Designing an antibody Fv against a bacterial integron gene cassette protein

The target is a bacterial integron gene cassette protein, whose residues carry no prefix: MTRPISSIEATVLENAVRIGAVGNLSPETVASIRQLSVTATCKCGCATVWFGPKGDAAKGSIAAEACGTWNGVTIDIIVWCTDGQIVGLEVVGAGKVGLPDPTSVRSMEQWFQAP

The starting Fv, numbered sequentially along its heavy (H:) and light (L:) chains: VH: QVQLQESGPGLVAPSQSLSITCTVSGFSLTKEHDNWVRQPPGKGLEWLGMILSNGNTAYNSALKSRLSISKDNSKSQVFLKMNSLHTDDTARYYCARLYLLSDAYWGQGTTVTVSS VL: DIVLTQSPASLSASVGETVTITCRASGNIQGVFAWYQQKQGKSPQLLVYYAVNLEDGVPSRFSGSGSGTQYSLKINSLQPDDFGSYYCQHSYRGLTFGGGTKLEIK

Predicted starting complex, target first:
């Protein structure tokens, strides 16, 4: 049920927070991303993961939003927070999607304007 | 709660300019993009352009020479200007957050009639 | 510019029937694609995002499908409330709408 956040999950999450912040996370919260524990996953089998005891029920507000590429397709990356704590890393795309390439993480402006 | 509201002139003469203001609430224009869409009576939706959160603009290529989109982040307002109006520019004009990897929200729209 | 060709332009069907509306893109848009419903006198409302994901509150009789250049909206078991106009939209490196489909219930 519970596992540590993976290195790839943490890197995607860190990049999304740095590139696509729309809320305020404390530097302490950002510095602790690699200490998060995955407590729930998406039943659909996509790469969305949740942290903390309530899983996806803890969904509060969006702390960051960015986009990336998974297997040649564009996906949306959403970082959820509640009470200043990161509670989710959600990936959304056309159907069931995996974790994006961490190096592909871009702001929405950068993605829309790219050649 | 996301809201967008358009305010425009109603009736405008041909060859004049159109100015419409969109006032937004429930989100920040420094974080989100804003779009303009029009719909002539009985016809389909036509995207006019957008202003990105960073202030860059993109326009419908067929209308680009007549359009200007700008914003005032501190007043939560987005502005559409269209020059050299024709009667074919008669339409309902919407301010919207369109699907671009995020939720879509539309204003109620404001009708602009271009008539002598 | 990527052009969306939506068909049919108008469609008449009875309550309880199943209909399919299609939208073809002139280039690969990688599923960055949405469907809107617009009822008479109202603003458009999002139905489907990322080609296949239903917006919250949309009845499960609606479904989106497709990838690349070909996309479809299927409405199972039509209800009287489903009449109106439907528009496809892409937002991959630009933004355009399809021409629309007027759905009339017999």
């Amino acid at each position: 049920m519970t596992r540590p956040i993976s290195s790839i999950e943490a890197t995607v999450l860190e990049n999304a927070v740095r590139i696509g912040a729309v809320g305020n996370l404390s530097p302490e919260t950002v510095a602790s991303i690699r200490q998060l524990s995955v407590t729930a996953t998406c039943k659909c089998g996509c790469a969305t993961v949740w942290f903390g005891p309530k899983g996806d029920a803890a969904k509060g507000s969006i702390a960051a939003e960015a986009c990336g590429t998974w297997n040649g397709v564009t996906i949306d990356i959403i970082v959820w927070c509640t009470d200043g704590q990161i509670v989710g890393l959600e990936v959304v795309g056309a159907g069931k999607v995996g974790l994006p390439d961490p190096t592909s993480v871009r702001s929405m402006e950068q993605w829309f304007q790219a050649p | 709660q996301v809201q967008l509201q358009e305010s425009g002139p109603g009736l405008v003469a041909p060859s004049q300019s159109l100015s419409i203001t969109c006032t937004v609430s429930g989100f920040s224009l420094t974080k989100e993009h804003d779009n303009w869409v029009r719909q002539p009576p009985g016809k389909g939706l036509e995207w006019l352009g957008m202003i990105l959160s960073n202030g860059n603009t993109a326009y419908n290529s067929a209308l680009k020479s007549r359009l200007s989109i700008s914003k005032d982040n501190s007043k939560s307002q987005v502005f559409l200007k269209m020059n050299s109006l024709h009667t074919d520019d008669t339409a309902r004009y919407y301010c919207a957050r369109l699907y671009l990897l995020s939720d879509a929200y539309w204003g109620q729209g404001t009708t602009v009639t271009v008539s002598s | 510019d990527i052009v969306l060709t939506q068909s049919p332009a108008s469609l008449s069907a009875s309550v309880g029937e199943t209909v399919t509306i299609t939208c073809r893109a002139s280039g690969n848009i990688q599923g960055v694609f949405a469907w809107y419903q617009q009822k008479q006198g109202k603003s458009p409302q999002l139905l489907v995002y990322y080609a296949v994901n239903l917006e919250d509150g949309v009845p499960s009789r609606f479904s989106g499908s497709g990838s690349g250049t070909q996309y479809s909206l299927k409405i199972n078991s039509l209800q009287p409330d489903d009449f109106g106009s439907y528009y496809c939209q892409h937002s991959y490196r630009g933004l355009t709408f399809g021409g629309g489909t007027k759905l009339e219930i017999k």

All structures and binding effects described here are predicted by computation, and none is measured in a laboratory.

What does H:N54D do in CDR-H2? Predicted binding is unchanged, so the starting design remains our template, the best design so far. Aspartate rests against E109 as asparagine does, and the pairing of two negative charges brings no evident net cost.

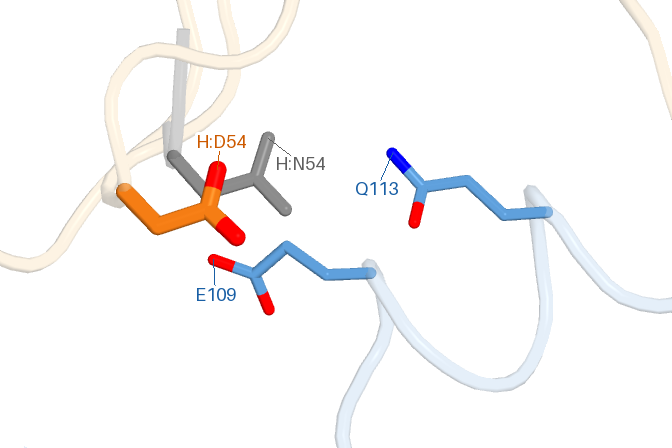
H:N54D near E109 and Q113, with the old side chain gray, the new one orange and target residues blue. Only one of the repeated predictions is pictured each time, with dashes for its possible hydrogen bonds; a bond that most other predictions lack is treated as absent in the text.

How about H:L29R in CDR-H1? Predicted affinity increases, and this variant becomes the template. Leucine has no lasting contact, whereas the longer arginine reaches K59 and W80. The pose also shifts: H:K31 meets E65, H:H33 hydrogen-bonds to E65, and L:N53 bonds to the G95 backbone. The benefit may therefore be spread across the interface.

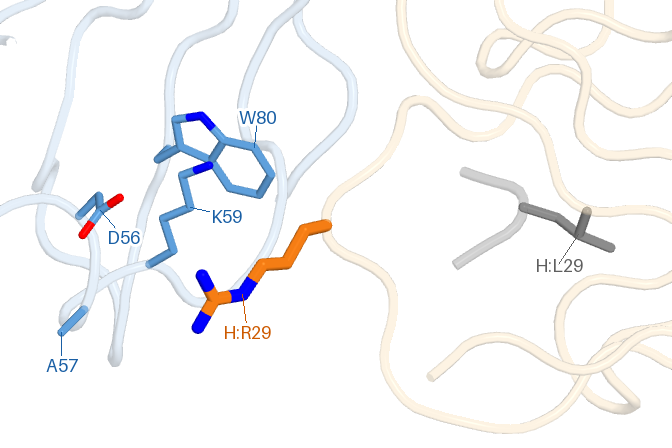
H:L29R near D56, A57, K59 and W80, with the old binder laid onto the new pose.

Does H:S102K in CDR-H3 matter? The variant scores level with the template and is set aside. Although L:Y49 picks up a contact with V92, neither serine nor lysine engages the target steadily.

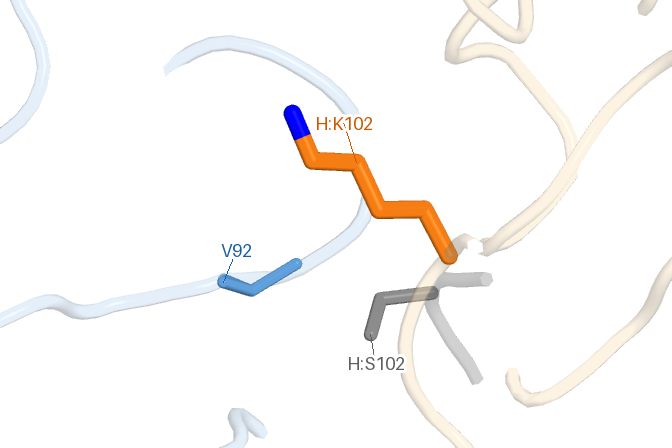
H:S102K shown with V92.

What follows from H:A58L in CDR-H2? Predicted binding is stronger, and the mutation is kept. Both residues lie against F112, but the larger leucine probably covers more of its hydrophobic ring.

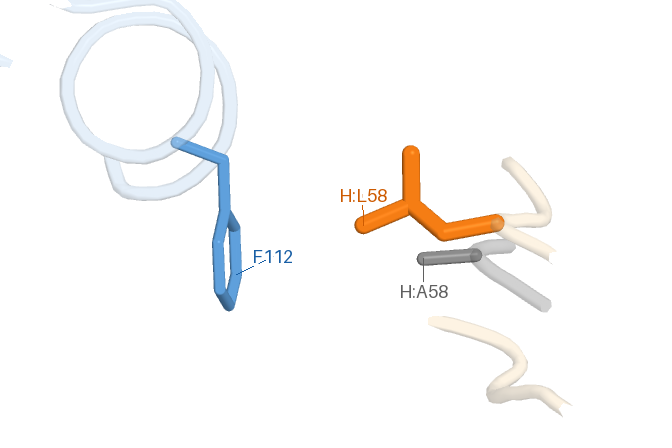
H:A58L beside F112.

What would you expect of H:N54E/L:V52T? The modelled interface deteriorates, and the pair is dropped. H:N54 only grazes E109, while glutamate puts a like charge near it. In CDR-L2, threonine exchanges valine's packing against A94 for a hydrogen bond to the G95 backbone. Either repulsion or lost packing could be responsible, though the tolerated aspartate at H:54 argues against charge alone.

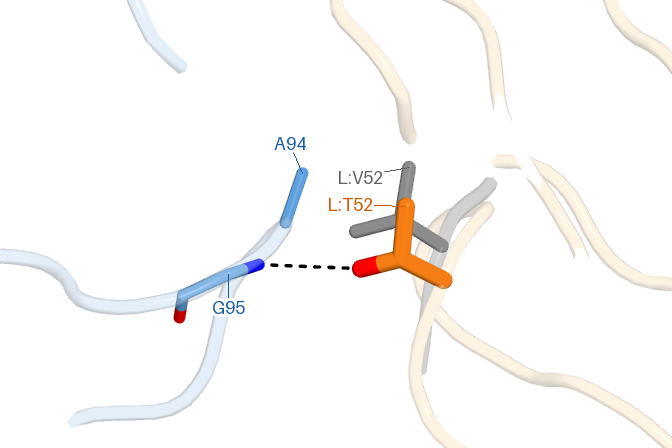
L:V52T beside A94 and G95.

And L:Y92F in CDR-L3? Predicted affinity holds steady, and the template keeps tyrosine. Either ring leans on W111, suggesting that the hydroxyl adds little.

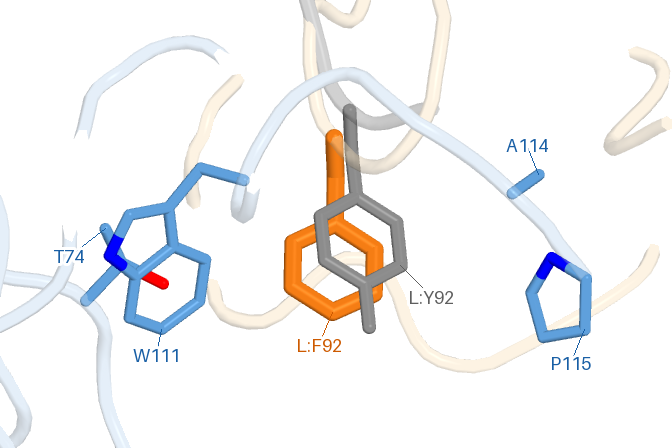
L:Y92F with T74, W111, A114 and P115.

How does H:N54H/L:Y50R fare? It scores far below the template and is discarded. No reliable pose emerges, so we can only consider what is removed. H:N54 has a marginal contact, but L:Y50 in CDR-L2 hydrogen-bonds to the side chain and backbone of D76 and lies against D76, V92, G93 and A94. Losing that ring is the likelier cause, even though arginine could in principle pair with D76.

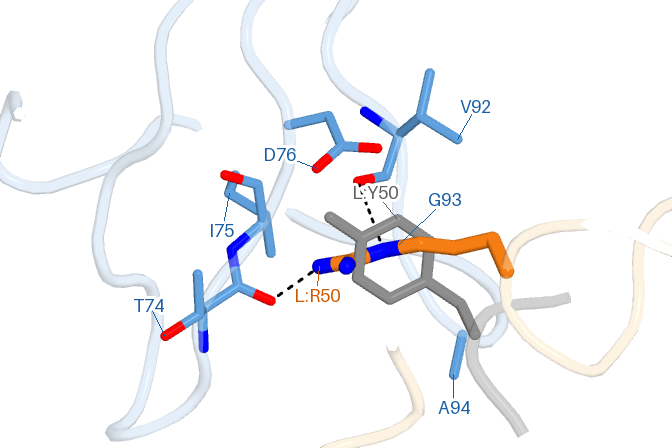
L:Y50R with D76, V92, G93 and A94.

What happens with L:N53S, also in CDR-L2? Predicted binding is much weaker, so asparagine stays. Its amide hydrogen-bonds to the backbone at G93 and G95, while serine, apparently too short, just brushes G93. The bond from L:Y50 to the D76 side chain also disappears, as does the packing of H:N56 against E109.

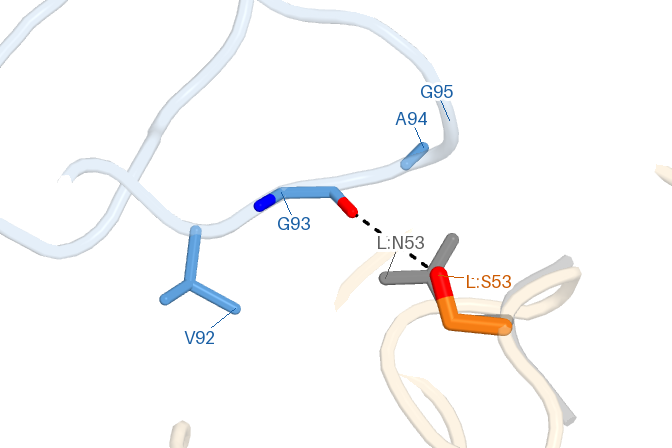
L:N53S beside the stretch from V92 to G95.

Where does H:N54L/L:Y50P land? Predicted affinity decreases sharply, and neither mutation is kept. Again the pose is too uncertain to read. Proline offers neither tyrosine's aromatic face nor its hydroxyl and may distort the loop, although its effect cannot be separated from the leucine's.

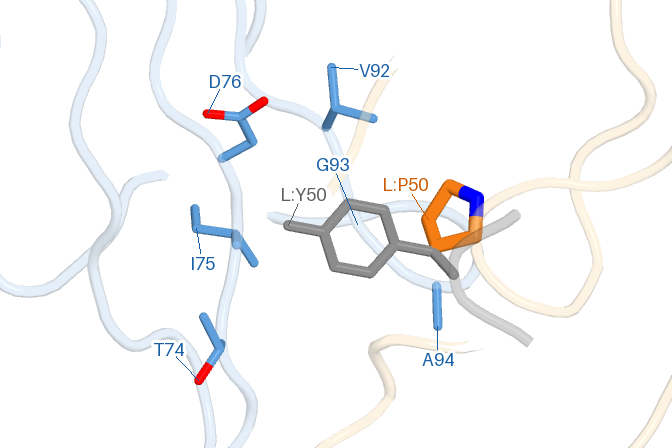
L:Y50P with D76, V92, G93 and A94.

Does H:L58M change anything? The variant scores about the same, and leucine remains. Methionine also sits against F112, so either sizeable nonpolar side chain seems to serve. Elsewhere, new contacts from H:L52 to F112 and H:N54 to E109 may offset those lost from H:N56 to E109 and L:V32 to T74.

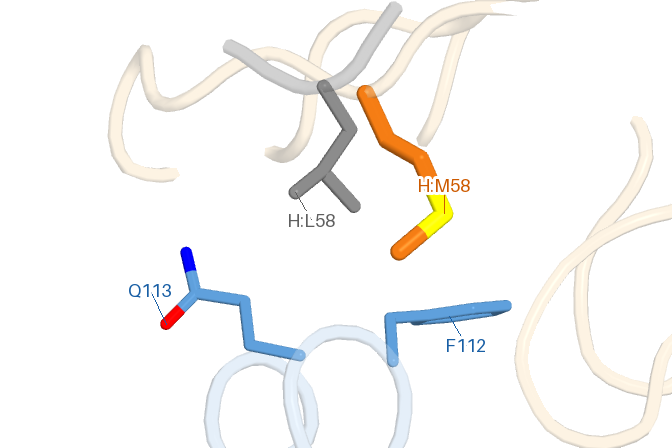
H:L58M beside F112 and Q113.

What about H:R29L/L:R93G? Predicted binding is weaker, and the template stands. Restoring leucine removes a like charge near K59 but gives up packing against K59 and W80, and the links from H:K31 to E65 and L:N53 to G95 go too. In CDR-L3, glycine loses arginine's packing and backbone hydrogen bond at P115, only skimming it and F112. Undoing the earlier gain could explain the result, so glycine's share is unclear.

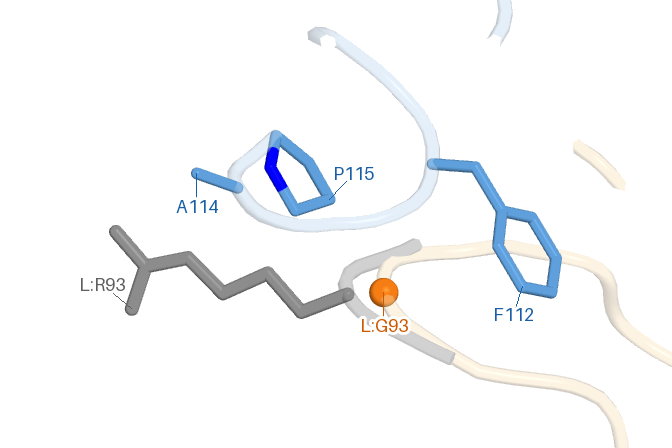
L:R93G with F112, A114 and P115.

How does L:N53T compare with the template? The modelled interface deteriorates badly, and the variant is rejected. Threonine holds no steady contact, leaving the bonds to G93 and G95 unmade. Together with serine, this suggests that a short hydroxyl side chain cannot replace the reach and geometry of the amide.

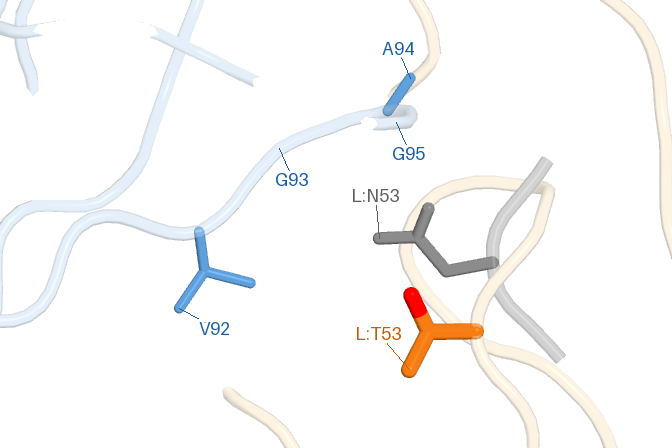
L:N53T beside the stretch from V92 to G95.

What does H:N54H do alone? Predicted affinity is essentially unchanged, so it is not adopted. Where asparagine grazes E109, histidine contacts E109 and V22 and bonds to the A21 backbone, yet these additions bring no clear gain. The result does point to L:Y50R as the damaging half of the earlier pair.

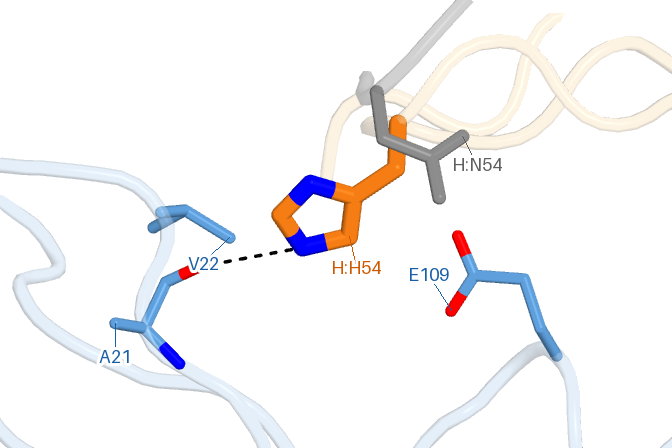
H:N54H with A21, V22 and E109.

And what of L:R93H? It scores on a par with the template, which keeps arginine. Histidine trades the hold on P115 for a hydrogen bond to the W111 backbone and packing against A114, seemingly an even exchange.

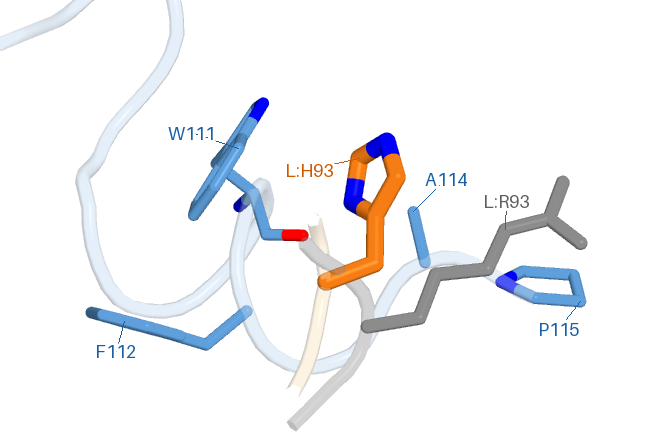
L:R93H with W111, F112, A114 and P115.

What comes of H:K31M/H:L101N? Predicted binding stays about the same, and the pair is left behind. Methionine lies against E65 just as lysine does, while asparagine in CDR-H3 touches V92 in place of leucine's D76 and I78. New hydrogen bonds from the CDR-L3 backbone to W111 and F112 may compensate for the lost packing.

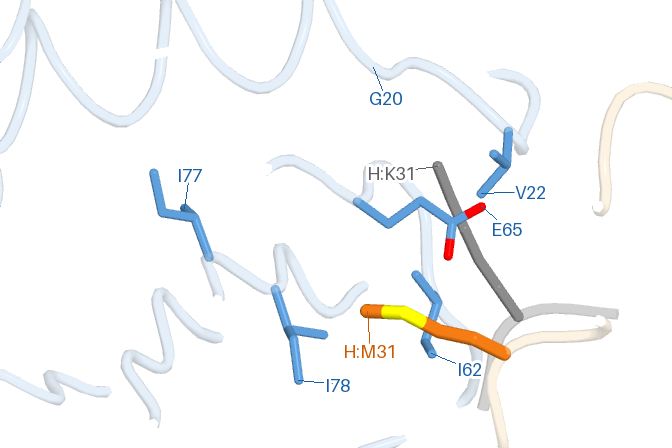
H:K31M with V22, I62, E65 and I78.

How would you rate H:L100R in CDR-H3? The modelled interface improves, giving a new template. Leucine sets a nonpolar side chain against M108 and the charged D76. Arginine forms a salt bridge with D76 while lying along M108, W111 and F112, which plausibly suits this mixed surface better. H:K31 also gains a salt bridge to E109, although H:N56 lets go of E109 and L:N53 loses its bond to G95.

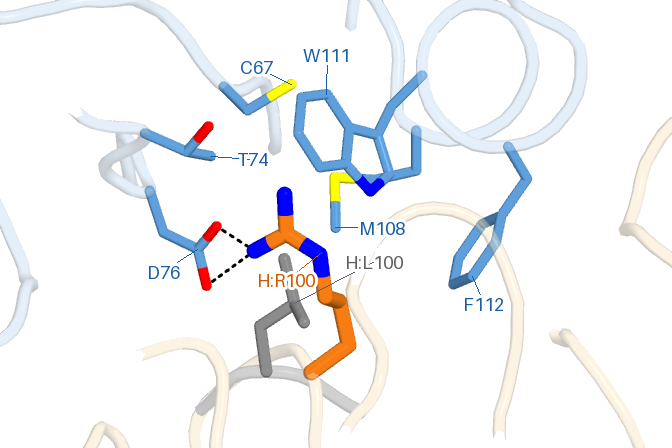
H:L100R with D76, M108, W111 and F112.

What does H:N54D/L:R93G do on this template? Predicted affinity increases, and both mutations are kept. Aspartate stays against E109 but lacks asparagine's hydrogen bond to Q113. Glycine gives up arginine's packing against W111 and its bond to the P115 backbone, leaving only glancing contacts. Meanwhile H:Y99 settles against E65 and L:Y92 against P115. Removing a bulky side chain may let neighbours fit more closely, but the contacts do not clearly explain the gain, and neither mutation is tested alone on this template.

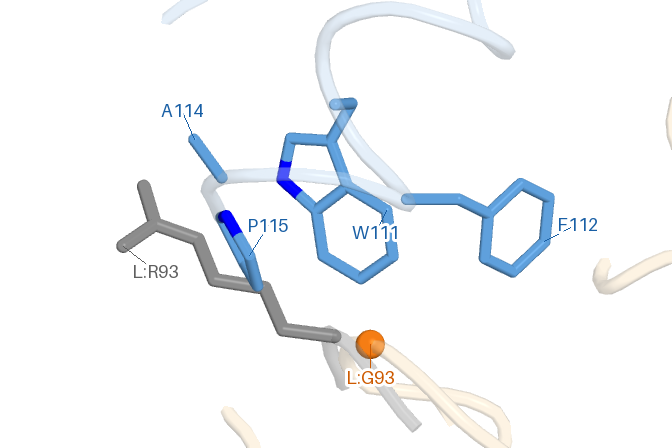
L:R93G with W111, F112, A114 and P115.

That variant is the best overall, carrying H:L29R/H:N54D/H:A58L/H:L100R/L:R93G. It scores far above the starting design, and its interface is modelled with confidence.

Its sequence is: VH: QVQLQESGPGLVAPSQSLSITCTVSGFSRTKEHDNWVRQPPGKGLEWLGMILSDGNTLYNSALKSRLSISKDNSKSQVFLKMNSLHTDDTARYYCARLYRLSDAYWGQGTTVTVSS VL: DIVLTQSPASLSASVGETVTITCRASGNIQGVFAWYQQKQGKSPQLLVYYAVNLEDGVPSRFSGSGSGTQYSLKINSLQPDDFGSYYCQHSYGGLTFGGGTKLEIK

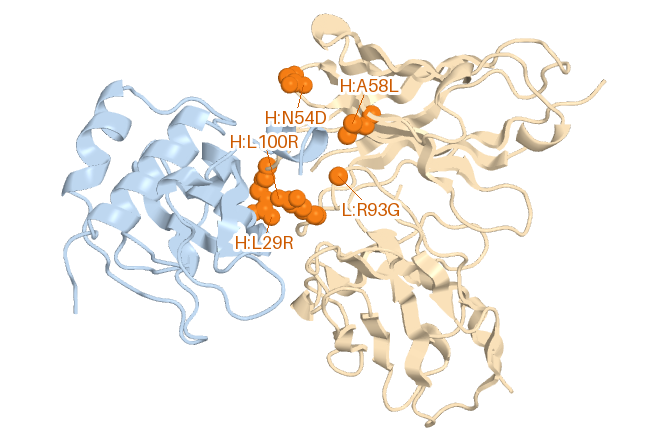
The final complex, with the target pale blue, the binder pale orange and side chains that differ from the start as orange spheres.

So what does this target want from a binder? On the light chain, the predictions favor tyrosine at L:50, bonding to D76 and covering V92 through A94, and asparagine at L:53, reaching the G93 backbone. Either tyrosine or phenylalanine serves at L:92 against W111. On the heavy chain, they favor arginine at H:100 to pair with D76 beside M108 and W111, and leucine or methionine at H:58 to join H:M50 and H:L52 around F112. Arginine is also preferred to leucine at H:29, perhaps through its effect on the pose, since it is not among the final contacts.

The predictions are more permissive at H:54, which accepts asparagine, aspartate or histidine, and at L:93, where histidine matches arginine and glycine is favored together with H:D54 once H:R100 is present. They argue against serine or threonine at L:53, against combining H:N54E with L:V52T, and, judging from paired mutations, against arginine or proline at L:50. Added contacts alone do not ensure stronger predicted binding.